User: A helix-borne tyrosine stands out among the acidic residues of this site on a DUF3006 family protein from Clostridia.
The target: MIYTVKRIEEDLDFGCEERPKGMPVMAIVTLMDSSGEEIRIKAEDAMLYECNINEGDKVCLDANNKLEKVK
My starting minibinder: SEAVARAQFEIAIEVLADLQNFYKFQVPKKSPEEVERFIAENEAILAEITHPKLAMWRKRIGTMLNKLREKVEEKKAALNQ

Computed backbone of the complex, before any changes:
Amino acid sequence: MIYTVKRIEEDLDFGCEERPKGMPVMAIVTLMDSSGEEIRIKAEDAMLYECNINEGDKVCLDANNKLEKVK
Amino acid sequence: SEAVARAQFEIAIEVLADLQNFYKFQVPKKSPEEVERFIAENEAILAEITHPKLAMWRKRIGTMLNKLREKVEEKKAALNQ
């Protein structure tokens, strides 16, 4: 299934303690399907950077539920 | 260049992590002036993150800084009670 990246936001839900050293910075990605329904997933900012994934891009989820950019 | 983009990404991620921790855990302990100082320090760093590939991270840093400004106004209002 192909989604459009609607929004990428901060993940502020990391508990009662400051983020431990070495824990990856996460973003919350809102995906919208062709019917207008939305799902939210967590993704590492490093992966979004390496894959060049931005708001407005078309993406799919692979077998491991990871985002892949679609042309 | 791509080396510049990667270096700036590393800086942006460190800034975002610091902003998230400060917003969630330090703001309740800080005066409005202390929060304003933290904002100014990070605005100076944000000004150095200019590579076009980092536009999304610049936007998200800006959003966090605006959240901190809202907290400053809340704290100032509480002091006037």
How do they meet?

Advisor: All structures and binding effects here are computed predictions, not measurements. That tyrosine, target Y49, touches binder R6, F9, K53, L54 and W57. The binder's first helix also runs along the target loop from E10 to R19, while its third faces target I8, E10 and D45. Each design is compared with the best so far, the reference.

User: Would weaker binding be expected with K to M at position 53 and M to F at position 56?

Advisor: Yes, weaker binding is predicted. Binder loop residue 53 lets go of target Y49. F56 still touches target I8, but binder R60 no longer does. Either change could be responsible.

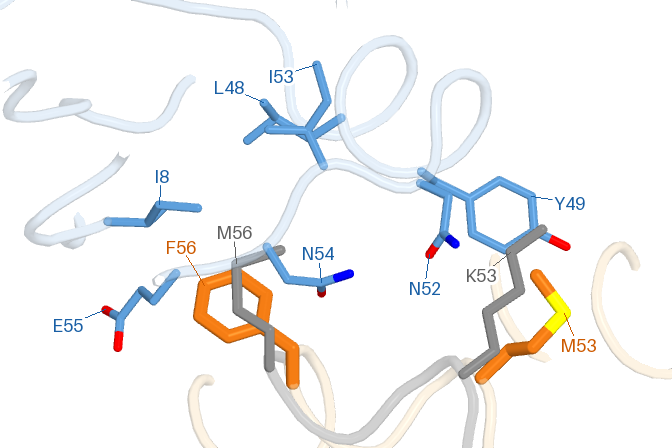
Changes at 53 (K to M) and 56 (M to F) near target I8 and Y49, with old side chains gray, new ones orange and target residues blue. Dashes in these pictures mark polar contacts in a single prediction; some don't hold up in repeat predictions, and the text doesn't count them.

User: So if I introduce R to K at position 6 and W to L at position 57, does binding go down?

Advisor: Yes, it is predicted to drop. K6 keeps a backbone hydrogen bond to target Y49 but loses the packing there and the E50 salt bridge. L57 only grazes target D45, giving up tryptophan's hydrogen bond and packing.

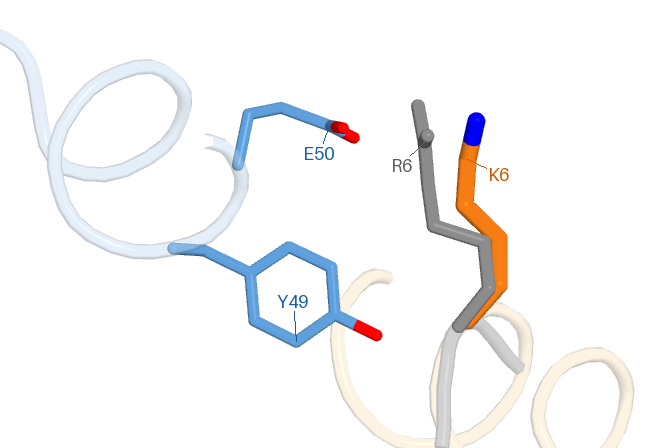
R to K at position 6, beside target Y49 and E50.

User: Would W to N at position 57 disrupt binding?

Advisor: Yes, modelled binding weakens. Tryptophan hydrogen-bonds to target D45 and lies against L48 and Y49. Asparagine makes no lasting contact, probably for lack of reach.

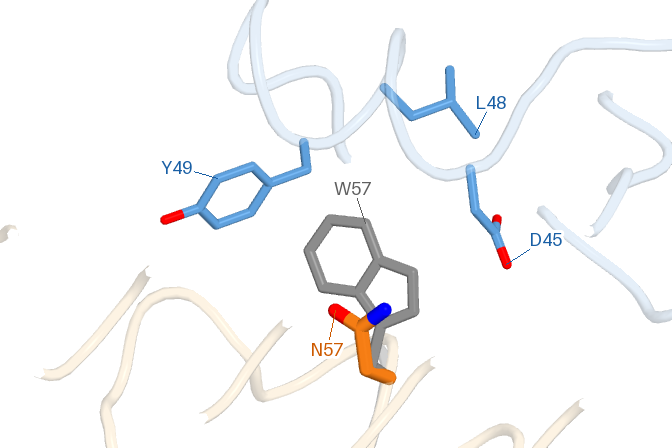
W to N at position 57, beside target D45, L48 and Y49.

User: Identify the impact of W to R at position 57.

Advisor: Predicted binding strength increases. Arginine gives up target L48 but keeps Y49, forms a salt bridge with D45 and hydrogen-bonds to its backbone. A long, positive side chain seems to suit this acidic spot. This design becomes the reference.

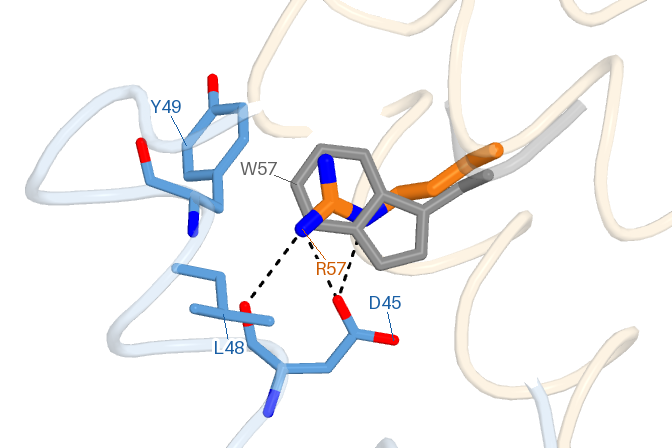
W to R at position 57, beside target D45, L48 and Y49.

User: Imagine the reference with F to W at position 9 and L to A at position 16. How would affinity compare?

Advisor: Much lower affinity is expected. In the first helix, W9 keeps target A46 and Y49 and hydrogen-bonds to D45, while A16 nearly loses target E10. Binder R57 also loses its bond to the backbone of target D45. Extra bulk at 9 or lost packing at 16 could explain it.

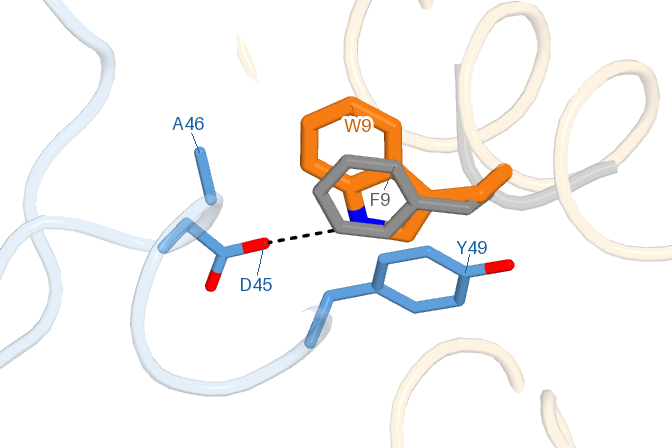
F to W at position 9, beside target D45, A46 and Y49.

User: Would Q to Y at position 20 be expected to weaken binding?

Advisor: Yes, this design is predicted to bind less well than the reference. Tyrosine keeps the hydrogen bond to target D11's backbone and adds packing against D11 and L12, so its contacts don't explain the decline.

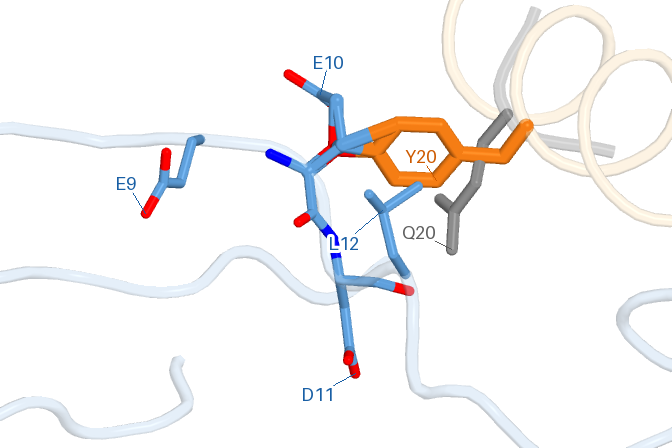
Q to Y at position 20, beside target D11 and L12.

User: So if I introduce A to K at position 47 and R to W at position 57, does binding go down?

Advisor: Yes, computed binding drops. Position 47, in the second helix, has no stable target contact either way. W57 regains target L48 but forfeits the D45 salt bridge, reversing the earlier helpful change.

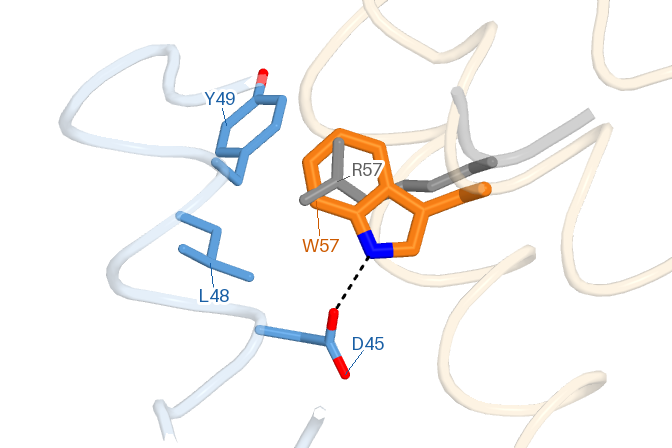
R to W at position 57, beside target D45, L48 and Y49.

User: Would R to K at position 60 disrupt binding?

Advisor: Yes, severe disruption is predicted. Lysine retains the salt bridges to target E10 and D45 but loses I8, and binder F9 and L16 lose packing too. Charge alone seems insufficient; arginine's broad, flat tip may matter.

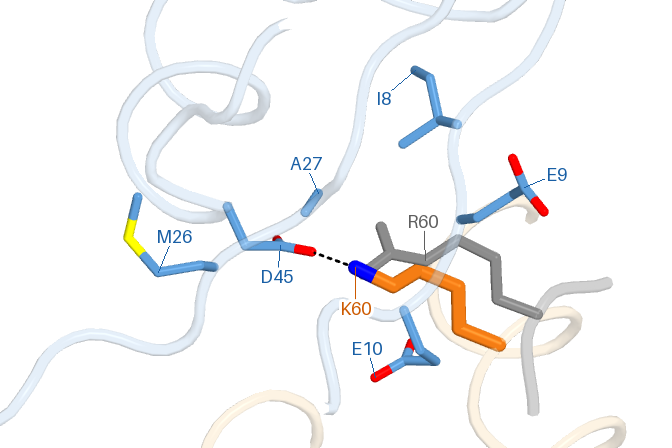
R to K at position 60, beside target I8, E10 and D45.

User: Identify the impact of F to V at position 25 with R to L at position 57.

Advisor: Predicted binding strength decreases sharply. F25 lies across target C16, E17 and E18, which the smaller valine only brushes. L57 loses the bonds to target D45 and the packing against Y49. Both losses may contribute.

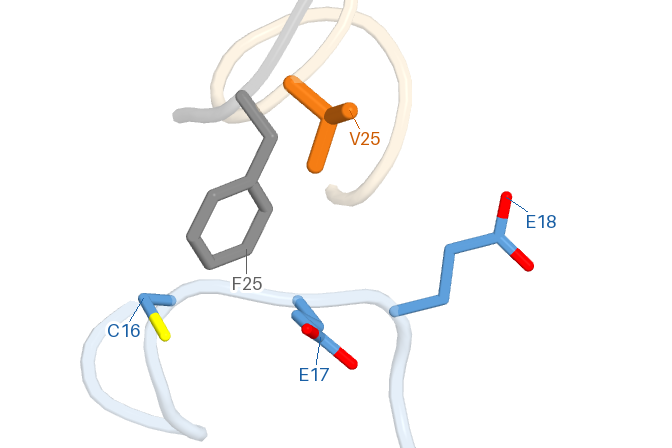
F to V at position 25, beside target C16, E17 and E18.

User: Imagine a design differing only by N to S at position 21 and K to M at position 24. How would affinity compare?

Advisor: Higher affinity than the reference is expected. S21 hydrogen-bonds to target E18, where asparagine only rested. M24 keeps target L12 while giving up F14 and lysine's backbone bonds to D11 and D13. The new bond or a nonpolar neighbor for L12 may help; both changes carry forward.

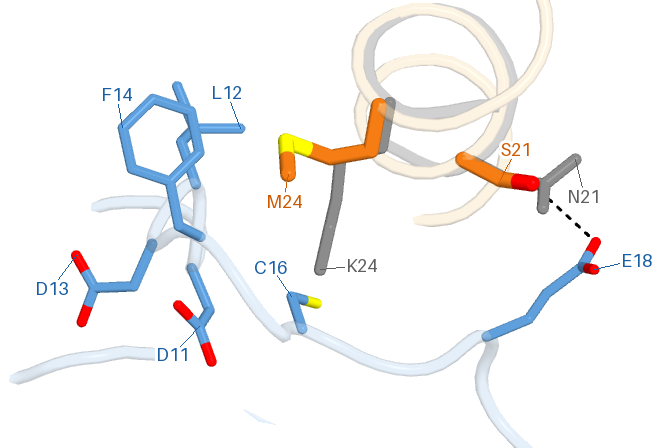
N to S at position 21 and K to M at position 24, near target L12 and E18.

User: Would weaker binding be expected with Q to R at position 20 and H to E at position 51?

Advisor: No, better binding is predicted. R20 leaves target E10 but hydrogen-bonds to the backbone of E17 as well as D11, spanning the loop. Binder loop residue 51 has no consistent contact before or after. Arginine is the likelier cause, though it isn't isolated. Both join the reference.

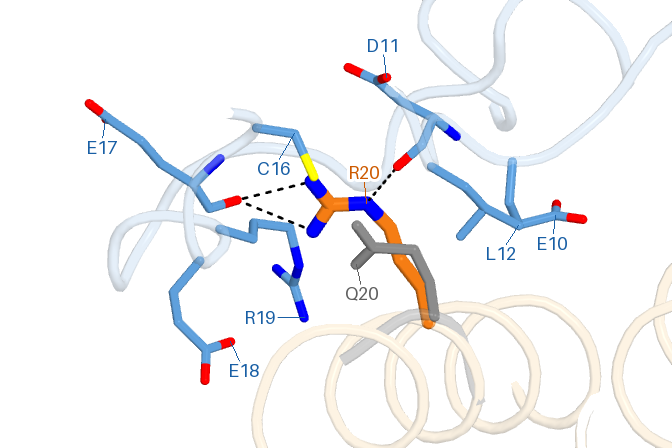
Q to R at position 20, beside target D11 and E17.

User: So if I introduce A to I at position 5 and R to M at position 57, does binding go down?

Advisor: Yes, it drops steeply in the prediction. I5 gains packing against target Y49, but binder R6 loses its hydrogen bond there, and uncharged M57 holds neither target D45 nor Y49.

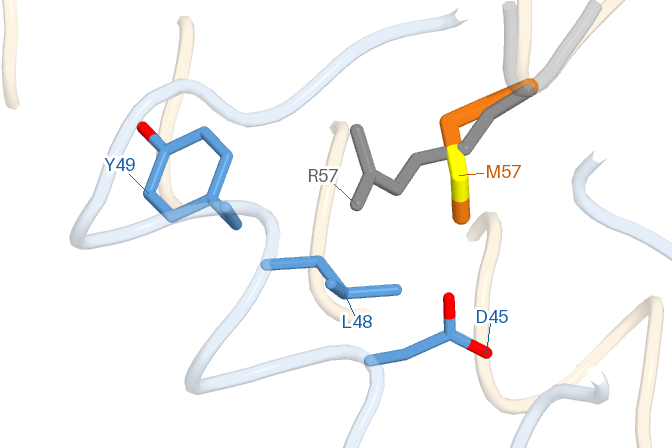
R to M at position 57, beside target D45 and Y49.

User: Would R to M at position 20 disrupt binding?

Advisor: Yes, modelled binding is badly disrupted. Methionine rests against target E10, D11 and L12, but its side chain cannot donate hydrogen bonds to the D11 and E17 backbone. Packing apparently cannot replace those bonds and the charge.

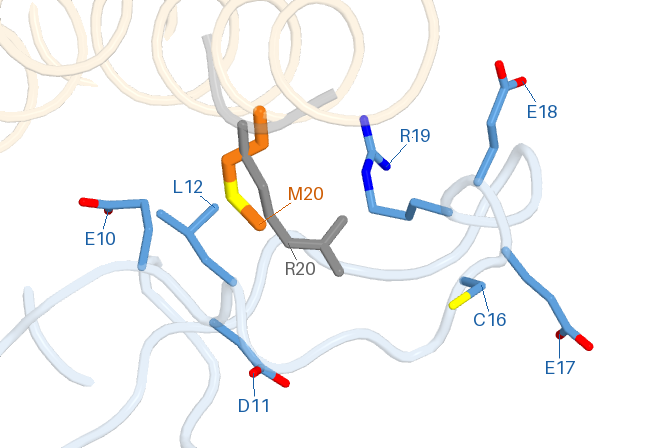
R to M at position 20, beside target D11, L12 and E17.

User: Identify the impact of M to V at position 24.

Advisor: Predicted binding strength is essentially unaffected. Valine touches target L12 and C16, as methionine now does, suggesting a smaller nonpolar residue suffices. The reference keeps M24.

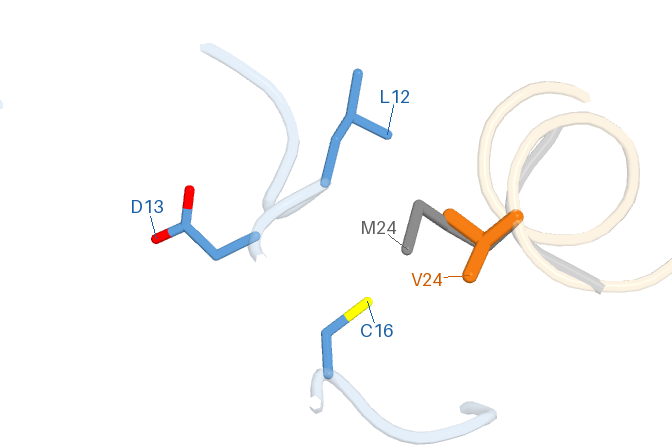
M to V at position 24, beside target L12 and C16.

User: Imagine K to T at position 53 with M to H at position 64. How would affinity compare?

Advisor: Far lower affinity is expected. T53 scarcely reaches target Y49, and binder R6 loses its hydrogen bond there. H64 keeps methionine's contacts with target E10 and L12, though it is more polar. The two effects can't be separated.

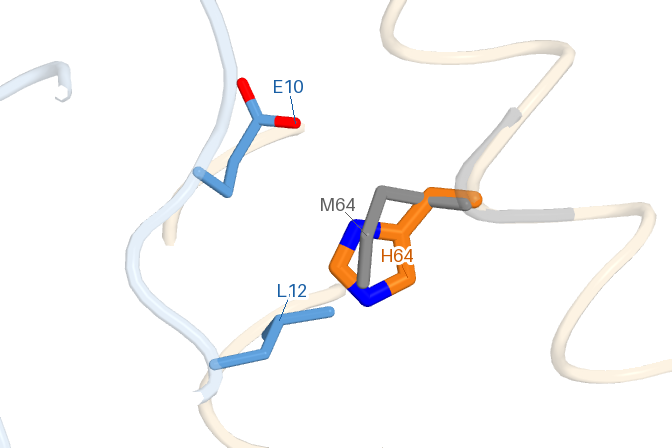
M to H at position 64, beside target E10 and L12.

User: Would a design with F to I at position 9 and R to V at position 60 be expected to bind less well?

Advisor: Yes, far weaker binding is predicted. This design cannot be placed reliably, so its contacts are unknown. It removes a ring lying against target D45, A46 and Y49 and a charge pairing with E10 and D45.

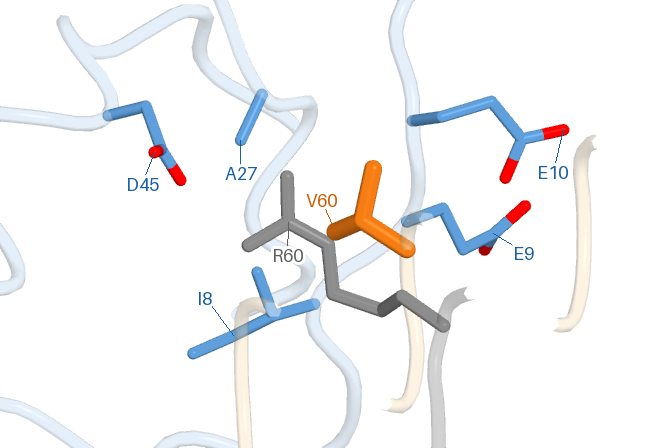
R to V at position 60, near target I8, E10 and D45.

User: So if I introduce A to S at position 5 and R to M at position 6, does binding go down?

Advisor: No, it is predicted to hold about steady. Both new residues make backbone hydrogen bonds to target Y49, and M6 keeps the packing there. The lost salt bridge to target E50 seems dispensable, unless S5 compensates. The reference stays.

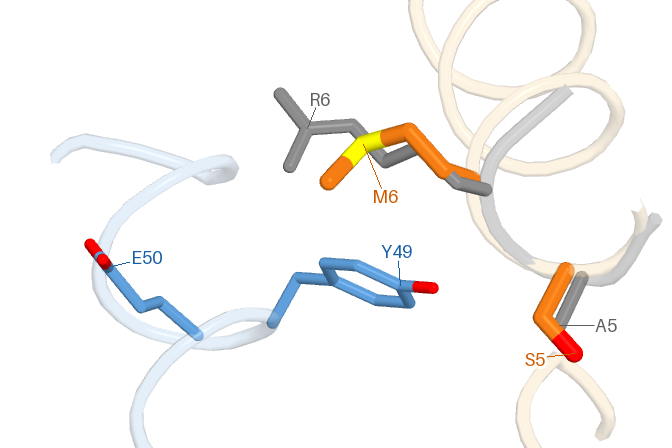
A to S at position 5 and R to M at position 6, beside target Y49 and E50.

User: Would E to R at position 2 with R to V at position 20 disrupt binding?

Advisor: Yes, a large loss is predicted, with no trustworthy arrangement to inspect. Binder E2 only skims target Y49, whereas R20 bonds to the target loop, making its removal the likelier cause.

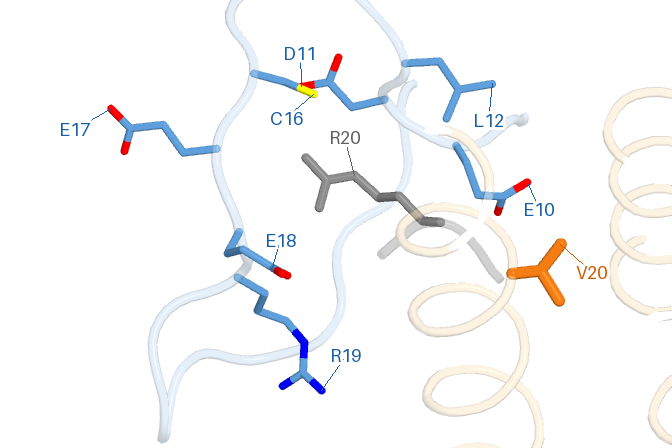
R to V at position 20, overlaid on the reference pose near target D11 and E17.

User: Identify the impact of M to K at position 24 with R to W at position 57.

Advisor: Computed binding strength decreases greatly. K24 trades target L12 and C16 for F14 and the G15 backbone, and W57 lacks the salt bridge to target D45. Binder R20 also gives up its bonds to the loop's backbone and contacts target E10 and L12 instead.

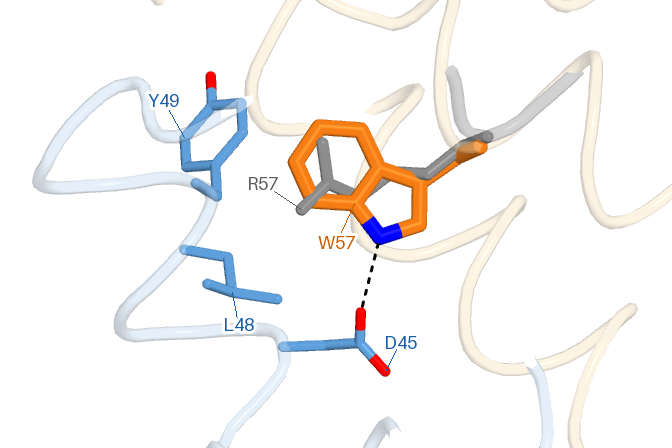
R to W at position 57, beside target D45, L48 and Y49.

User: Which design is best overall, and what does this target want?

Advisor: The best carries R20, S21, M24, E51 and R57. It is predicted to bind far better than the start, with a confidently modelled interface.
Its sequence: SEAVARAQFEIAIEVLADLRSFYMFQVPKKSPEEVERFIAENEAILAEITEPKLAMRRKRIGTMLNKLREKVEEKKAALNQ

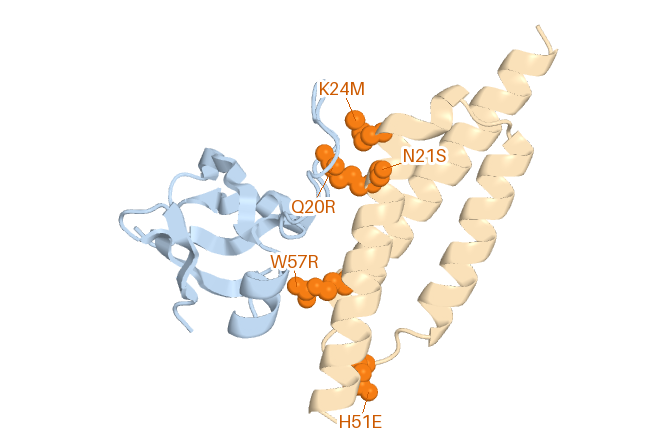
The final complex, with target pale blue, binder pale orange and changed side chains as orange spheres.

The predictions favor arginine at three binder positions: 57 against target D45 and Y49, 60 against target I8, E10 and D45, and 20 across the backbone of target D11 and E17. Along that loop, they favor a nonpolar binder residue at 24, methionine or valine, together with S21.

They also support keeping binder F9 and K53 against target Y49, and binder L16, F25 and M64 against the loop, though that evidence comes from paired changes. Binder positions 5 and 6 look more tolerant. The predictions disfavor uncharged residues at 57, lysine at 60, and tyrosine or nonpolar residues at 20. This acidic site appears to reward positive charge when it comes with the reach and shape to form hydrogen bonds and pack.